# Minibinder variants against a Thermoprotei thioredoxin family protein

The starting design was a helical minibinder of 92 residues, set against a mostly helical patch on a thioredoxin family protein from Thermoprotei. All structures and outcomes described here were computed, and none was tested by experiment.

Target sequence, possibly one domain of the protein: MRRKVIVTVEGPKGNYWRFTISWWLREIKEIIEREYNIELIIEEVDGKDEFPTVYVDGEPVMTGVPGEEGYLIEVLKVFLNRYLGSG

Starting design: NRVYSSEEKREIRRRMFKIFQRVMKLYEATKGSLSKEESDAILDIIGDIGDEGKVRDPEQEKLIRKEIESFKDKEMRELLSELLDAAVKVYQ

Folding the sequences together gives this model.
Amino acid sequence: MRRKVIVTVEGPKGNYWRFTISWWLREIKEIIEREYNIELIIEEVDGKDEFPTVYVDGEPVMTGVPGEEGYLIEVLKVFLNRYLGSG
Amino acid sequence: NRVYSSEEKREIRRRMFKIFQRVMKLYEATKGSLSKEESDAILDIIGDIGDEGKVRDPEQEKLIRKEIESFKDKEMRELLSELLDAAVKVYQ
Repeated sequence: MRRKVIVTVEGPKGNYWRFTISWWLREIKEIIEREYNIELIIEEVDGKDEFPTVYVDGEPVMTGVPGEEGYLIEVLKVFLNRYLGSG
Repeated sequence: NRVYSSEEKREIRRRMFKIFQRVMKLYEATKGSLSKEESDAILDIIGDIGDEGKVRDPEQEKLIRKEIESFKDKEMRELLSELLDAAVKVYQ
């Protein structure tokens, strides 16, 4: 049974960047799941700030708008390497 | 009740994002003439479509479609319906 890791995108409903970051996360989901042998659960929650915050299992890893999808995957990998340790 | 390949899902997600961009463009172009209630409803529907758990729940999906069908603007109805259709496929 794979470990479950929850990625949460916090921002206002209908927010362009909340939707866009969630979409990017779904683009990379299978890659991350295979590399780290995890189940990646992507969720959205309502927040006040115009610029979203991304959490991994409740810990903030990024605030604001990534310039590109590749930045998001790098941020996730750096965090997951430390968070999951060397497997 | 088809199972989509990874490549097919990527294409559907690309289409979904293009539809989303068209929704936002139309929303921005028309929000000055929308009531606050209409404007908030559009944003709420977009939020619901982004919520995989709601879209995967048949009863909640049905409610989202009913809300979309209640809009007066034909172009917005069609775009939001297309956006939901894409989301249903992507979240499977």

The binder's helix 1 made most of the contacts. Its M16, F17 and F20 covered a largely aromatic surface formed by target Y16, F19, T20 and W23. Binder R13 lay against target W23, R26 and E27, with a backbone hydrogen bond to W23 and a salt bridge to E27, while binder S6 hydrogen-bonded to target E30.

From helix 2, binder L43 and I46 rested on the target's loop residue G14. Target R26 formed a salt bridge with binder E52 and leaned against binder Y91. Binder K54 sat near the like charge of target K13.

Variant 1. Carrying R14→W and Y91→E, the binder was predicted to be greatly impaired in binding relative to the starting design. Binder R14 in helix 1 had only grazed target W23, and Y91 in helix 5 had lain against target R26. The variant could not be placed reliably on the target. The added bulk of tryptophan or the loss of the tyrosine ring may have been responsible, but the effects could not be separated.

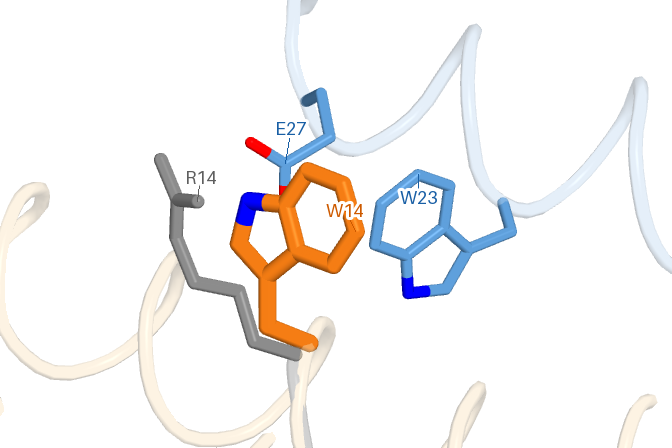
R14→W near target W23 and E27, with the variant laid onto the earlier design's pose, the old side chain gray, the new one orange and target residues blue. Only one of the repeated predictions is pictured each time, with dashes for its possible hydrogen bonds; some don't hold up in repeat predictions, and the text doesn't count them.

Variant 2. With F17→K and L43→K, the binder formed a far weaker predicted interaction than the working design, which was still the starting sequence. Binder F17 had nestled among target F19, T20 and W23, and L43 had covered target G14. No dependable binding arrangement emerged. Burying a charge against aromatic rings is usually costly, so lysine at 17 was a plausible cause, though neither edit was tried alone.

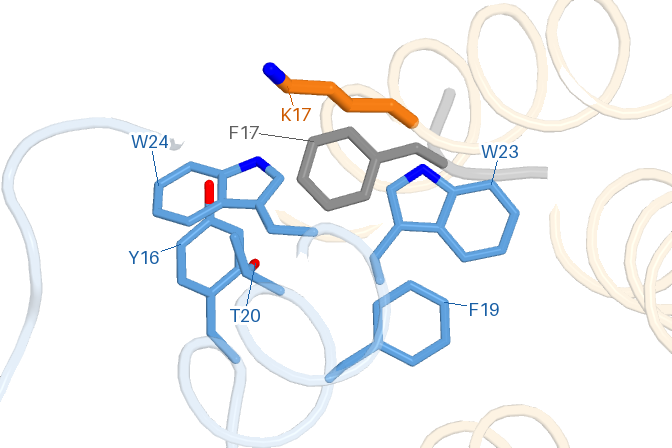
F17→K with target Y16, F19, T20, W23 and W24.

Variant 3. When S81→T was assessed, the binder underperformed the working design in predicted binding. Neither serine nor threonine at this helix 5 position kept any contact with the target, so the interface did not explain the result. Threonine's branched side chain may have suited the helix less well.

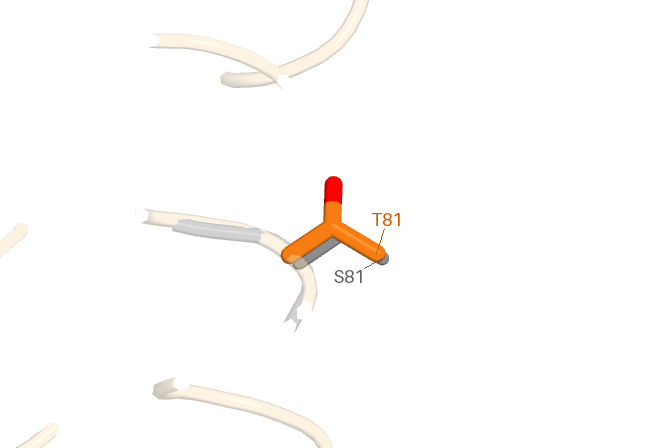
S81→T, with no target residue close enough to be drawn.

Variant 4. Under F20→Y, predicted affinity fell sharply. Binder F20 in helix 1 had pressed against target Y16 and F19, whereas the variant had no well-defined position on the target. Since the edit added only a hydroxyl, the ring tip probably lacked either room or a polar partner.

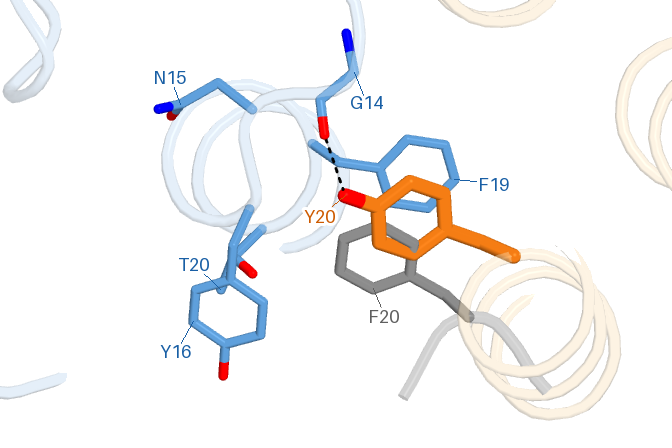
F20→Y with target G14, N15, Y16, F19 and T20.

Variant 5. Carrying F17→V, the binder was greatly impaired in modelled binding compared with the working design. The phenylalanine had spanned target F19, T20 and W23, and with valine the complex became uncertain. Valine is nonpolar but much shorter, which suggested that this site needed the reach and flat face of a ring.

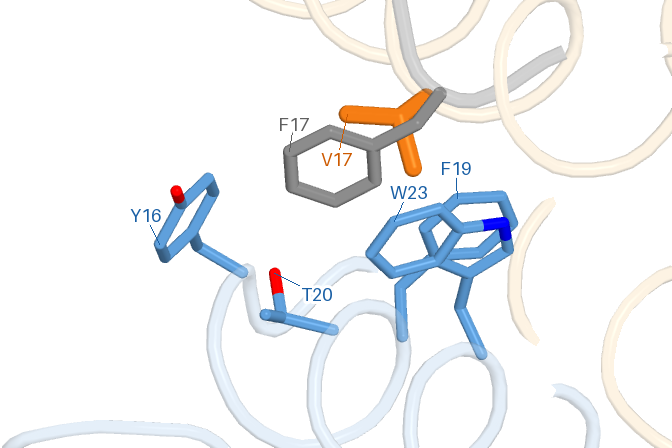
F17→V with target Y16, F19, T20 and W23.

Variant 6. With R10→K, the computed interaction was far weaker than that of the working design. Binder R10 in helix 1 had just brushed target E27, and the lysine variant found no convincing placement. The charge was preserved, and so slight a contact did not account for so large a loss.

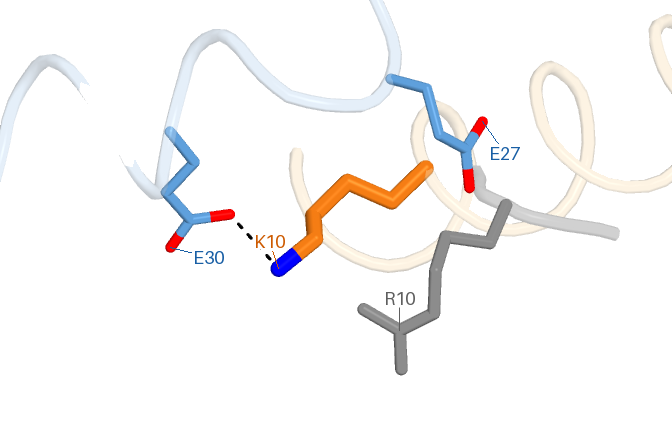
R10→K with target E27 and E30.

Variant 7. Y91→N was assessed, and the binder fell far short of the working design in predicted binding. The tyrosine had supported target R26, and without it the binder could not be docked with confidence. An aromatic ring offers arginine a broad surface to lie on, which the small amide of asparagine probably could not replace.

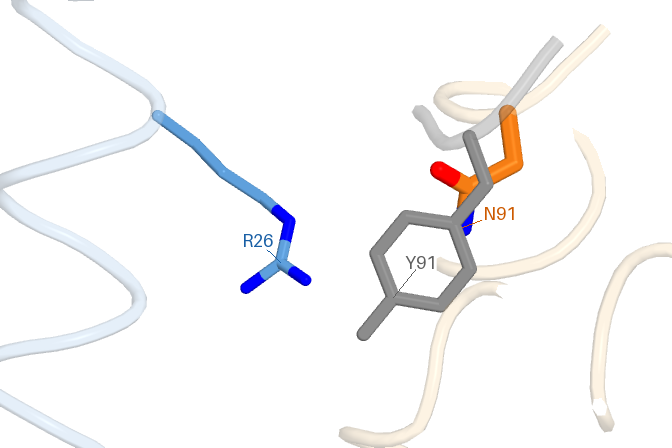
Y91→N near target R26, with the variant laid onto the earlier design's pose.

Variant 8. Under G50→Q, expected affinity dropped steeply. Binder G50 in helix 2 had made glancing contact with target R26 and E44, while the glutamine variant yielded no trustworthy complex. Glycine has no side chain and may have allowed a close approach that glutamine obstructed.

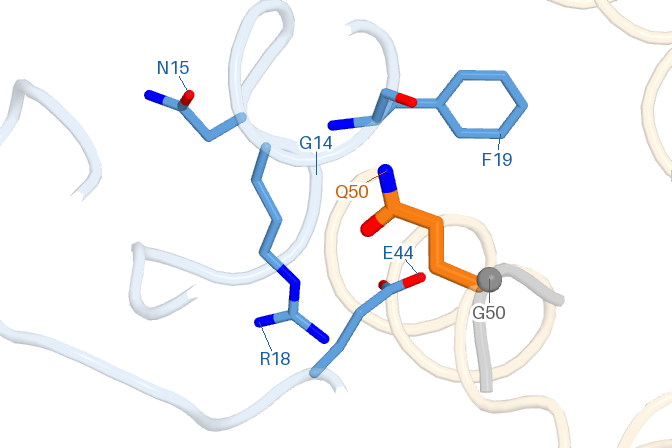
G50→Q with target G14, N15, R18, F19 and E44.

Variant 9. Carrying F17→Y and L43→N, the binder was improved in predicted binding and became the working design. Binder Y17 kept the ring's contacts with target F19, T20 and W23 and added hydrogen bonding to target Y16 and T20. Unlike position 20, this site apparently offered partners for a hydroxyl. Binder N43 still lay on target G14, as leucine had, and the two backbones now shared a hydrogen bond. Either edit or both could have produced the gain.

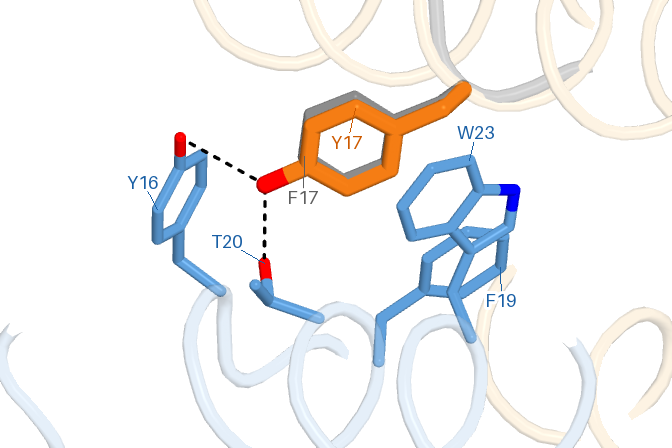
F17→Y with target Y16, F19, T20 and W23.

Variant 10. With M16→L, the binder's modelled interaction was much weaker than the new working design's. Binder M16 in helix 1 had rested against target F19, but the leucine variant settled into no clear binding mode. Both residues are nonpolar, so shape was the likelier issue, with flexible methionine fitting around the ring where branched leucine might not.

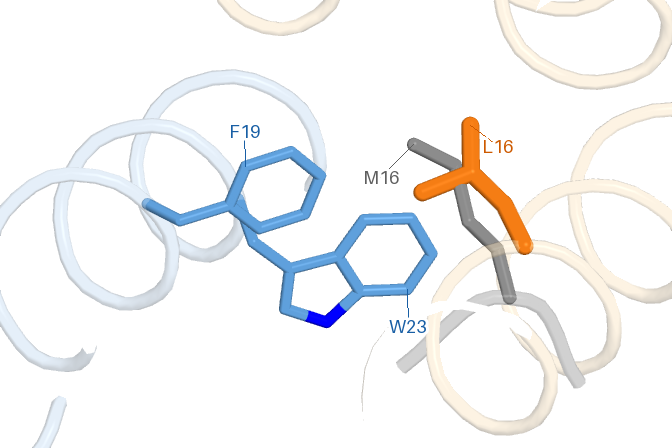
M16→L with target F19 and W23.

Variant 11. When D51→Q was assessed, the binder outperformed the working design in predicted binding, and the edit was carried forward. Binder D51, in the loop after helix 2, had only skimmed target E44. Glutamine formed a hydrogen bond to that strand residue's backbone. The longer, neutral amide probably helped by reaching the backbone and by removing a negative charge near a glutamate.

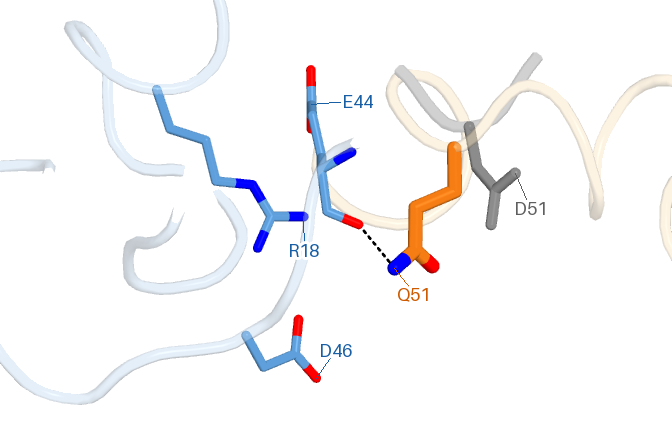
D51→Q with target R18, E44 and D46.

Variant 12. Under V90→L, predicted affinity went down markedly. Binder V90 in helix 5 had made no lasting contact with the target, and leucine reached target R26 only marginally. Meanwhile, the hydrogen bond from binder Q51 to the target's E44 backbone disappeared. The larger side chain may have shifted the binder enough to disturb contacts elsewhere.

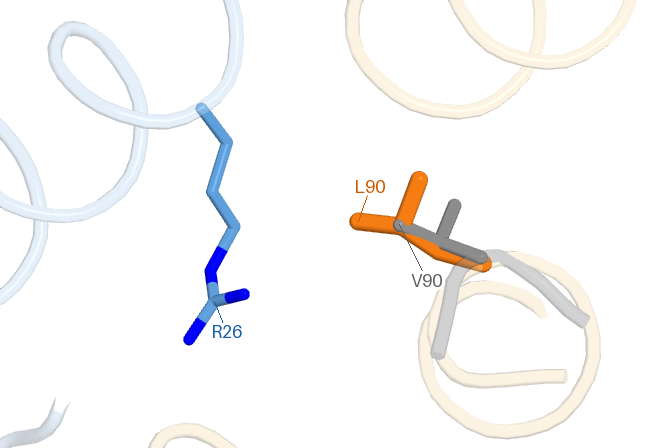
V90→L with target R26.

Variant 13. Carrying S6→R and I46→Y, the binder was severely impaired in computed binding relative to the working design. Binder S6 had hydrogen-bonded to target E30, and I46 had sat against target G14. The variant's position on the target was unresolved. Arginine could in principle pair with the glutamate, but both replacements were larger, and either might have crowded the interface.

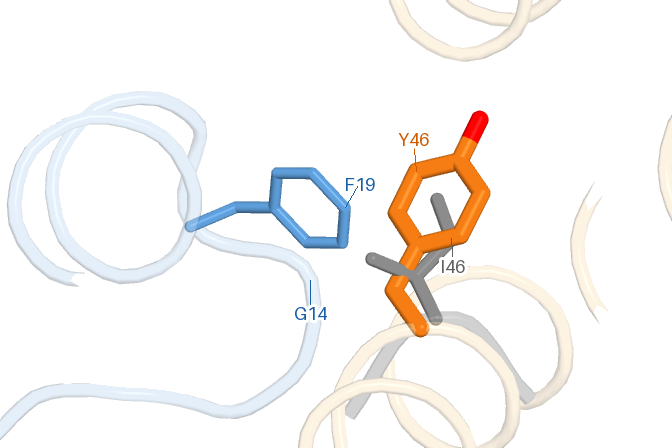
I46→Y near target G14 and F19, with the variant laid onto the earlier design's pose.

Variant 14. With Y91→N, now in the background containing Y17, N43 and Q51, the predicted interaction was far weaker than the working design's. Binder Y91 had still flanked target R26, and its replacement again left no reliable complex. The gains elsewhere apparently had not made the ring dispensable.

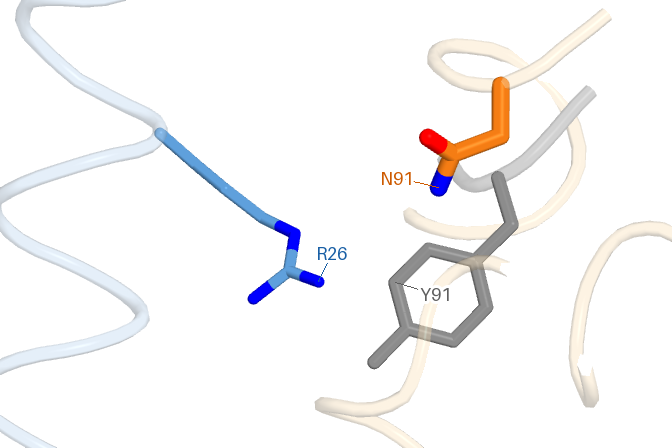
Y91→N with target R26.

Variant 15. G50→Y was assessed, and the binder performed far below the working design in modelled binding. The glycine had lightly touched target R26 and E44, while the tyrosine variant could not be positioned with any certainty. Together with the glutamine result, this suggested little room for a sizeable side chain, whether flexible or aromatic.

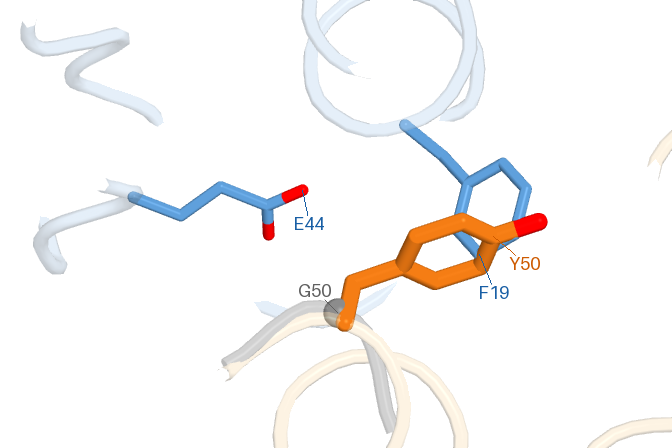
G50→Y near target F19 and E44, with the variant laid onto the earlier design's pose.

Variant 16. Under Y27→K, predicted affinity went up, and the edit was kept. Binder Y27 in helix 1 had made no consistent contact with the target, and lysine only just reached target G14. That faint contact did little to explain the gain.

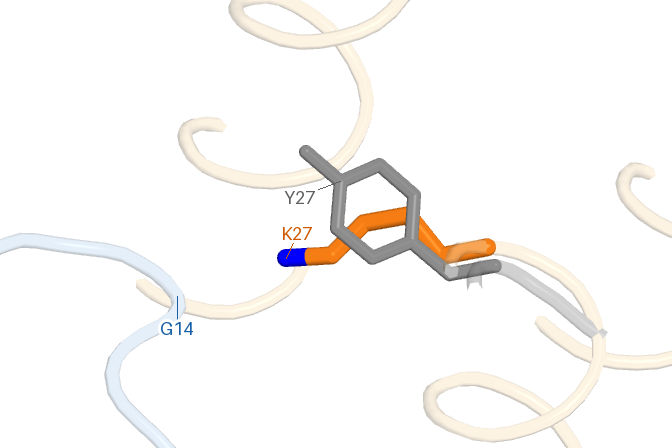
Y27→K with target G14.

Variant 16 was the best design overall, combining F17→Y, Y27→K, L43→N and D51→Q. Its predicted binding was far better than that of the starting design, and its interface was modelled with confidence. Binder M24 now also lay against target Y16, and binder K54 no longer showed a close approach to target K13.

Final design: NRVYSSEEKREIRRRMYKIFQRVMKLKEATKGSLSKEESDAINDIIGDIGQEGKVRDPEQEKLIRKEIESFKDKEMRELLSELLDAAVKVYQ

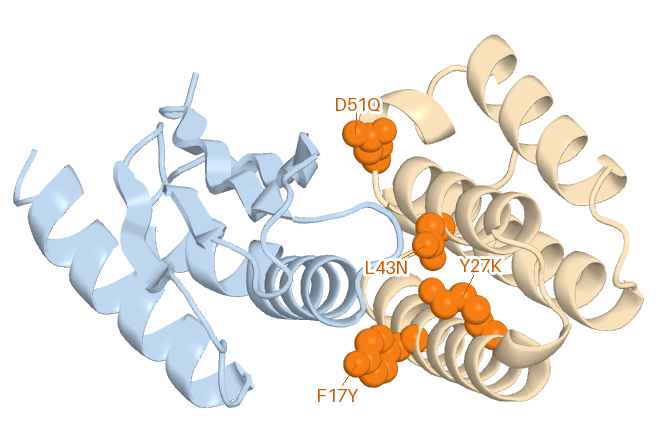
The whole final complex, with the target pale blue, the binder pale orange and side chains that differ from the start as orange spheres.

The predictions favored a binder whose helix 1 fitted closely over target Y16, F19, T20 and W23. That meant flexible methionine at binder position 16, phenylalanine at 20 and an aromatic ring at 17. The best design had tyrosine at 17, hydrogen-bonding to target Y16 and T20, although it arrived together with N43 beside target G14.

Around this core, the predictions favored tyrosine at binder position 91 against target R26, glycine at 50, a neutral amide at 51 reaching the target's E44 backbone, and lysine over tyrosine at 27. The best design also retained binder S6, R13 and E52 as partners for target E30, E27 and R26, respectively, and binder I46 against target G14. The predictions argued against losing the ring at binder position 17 or 91, adding a hydroxyl at 20, or adding bulk at 50 or 90. Even the conservative edits R10→K, M16→L and S81→T lowered predicted binding.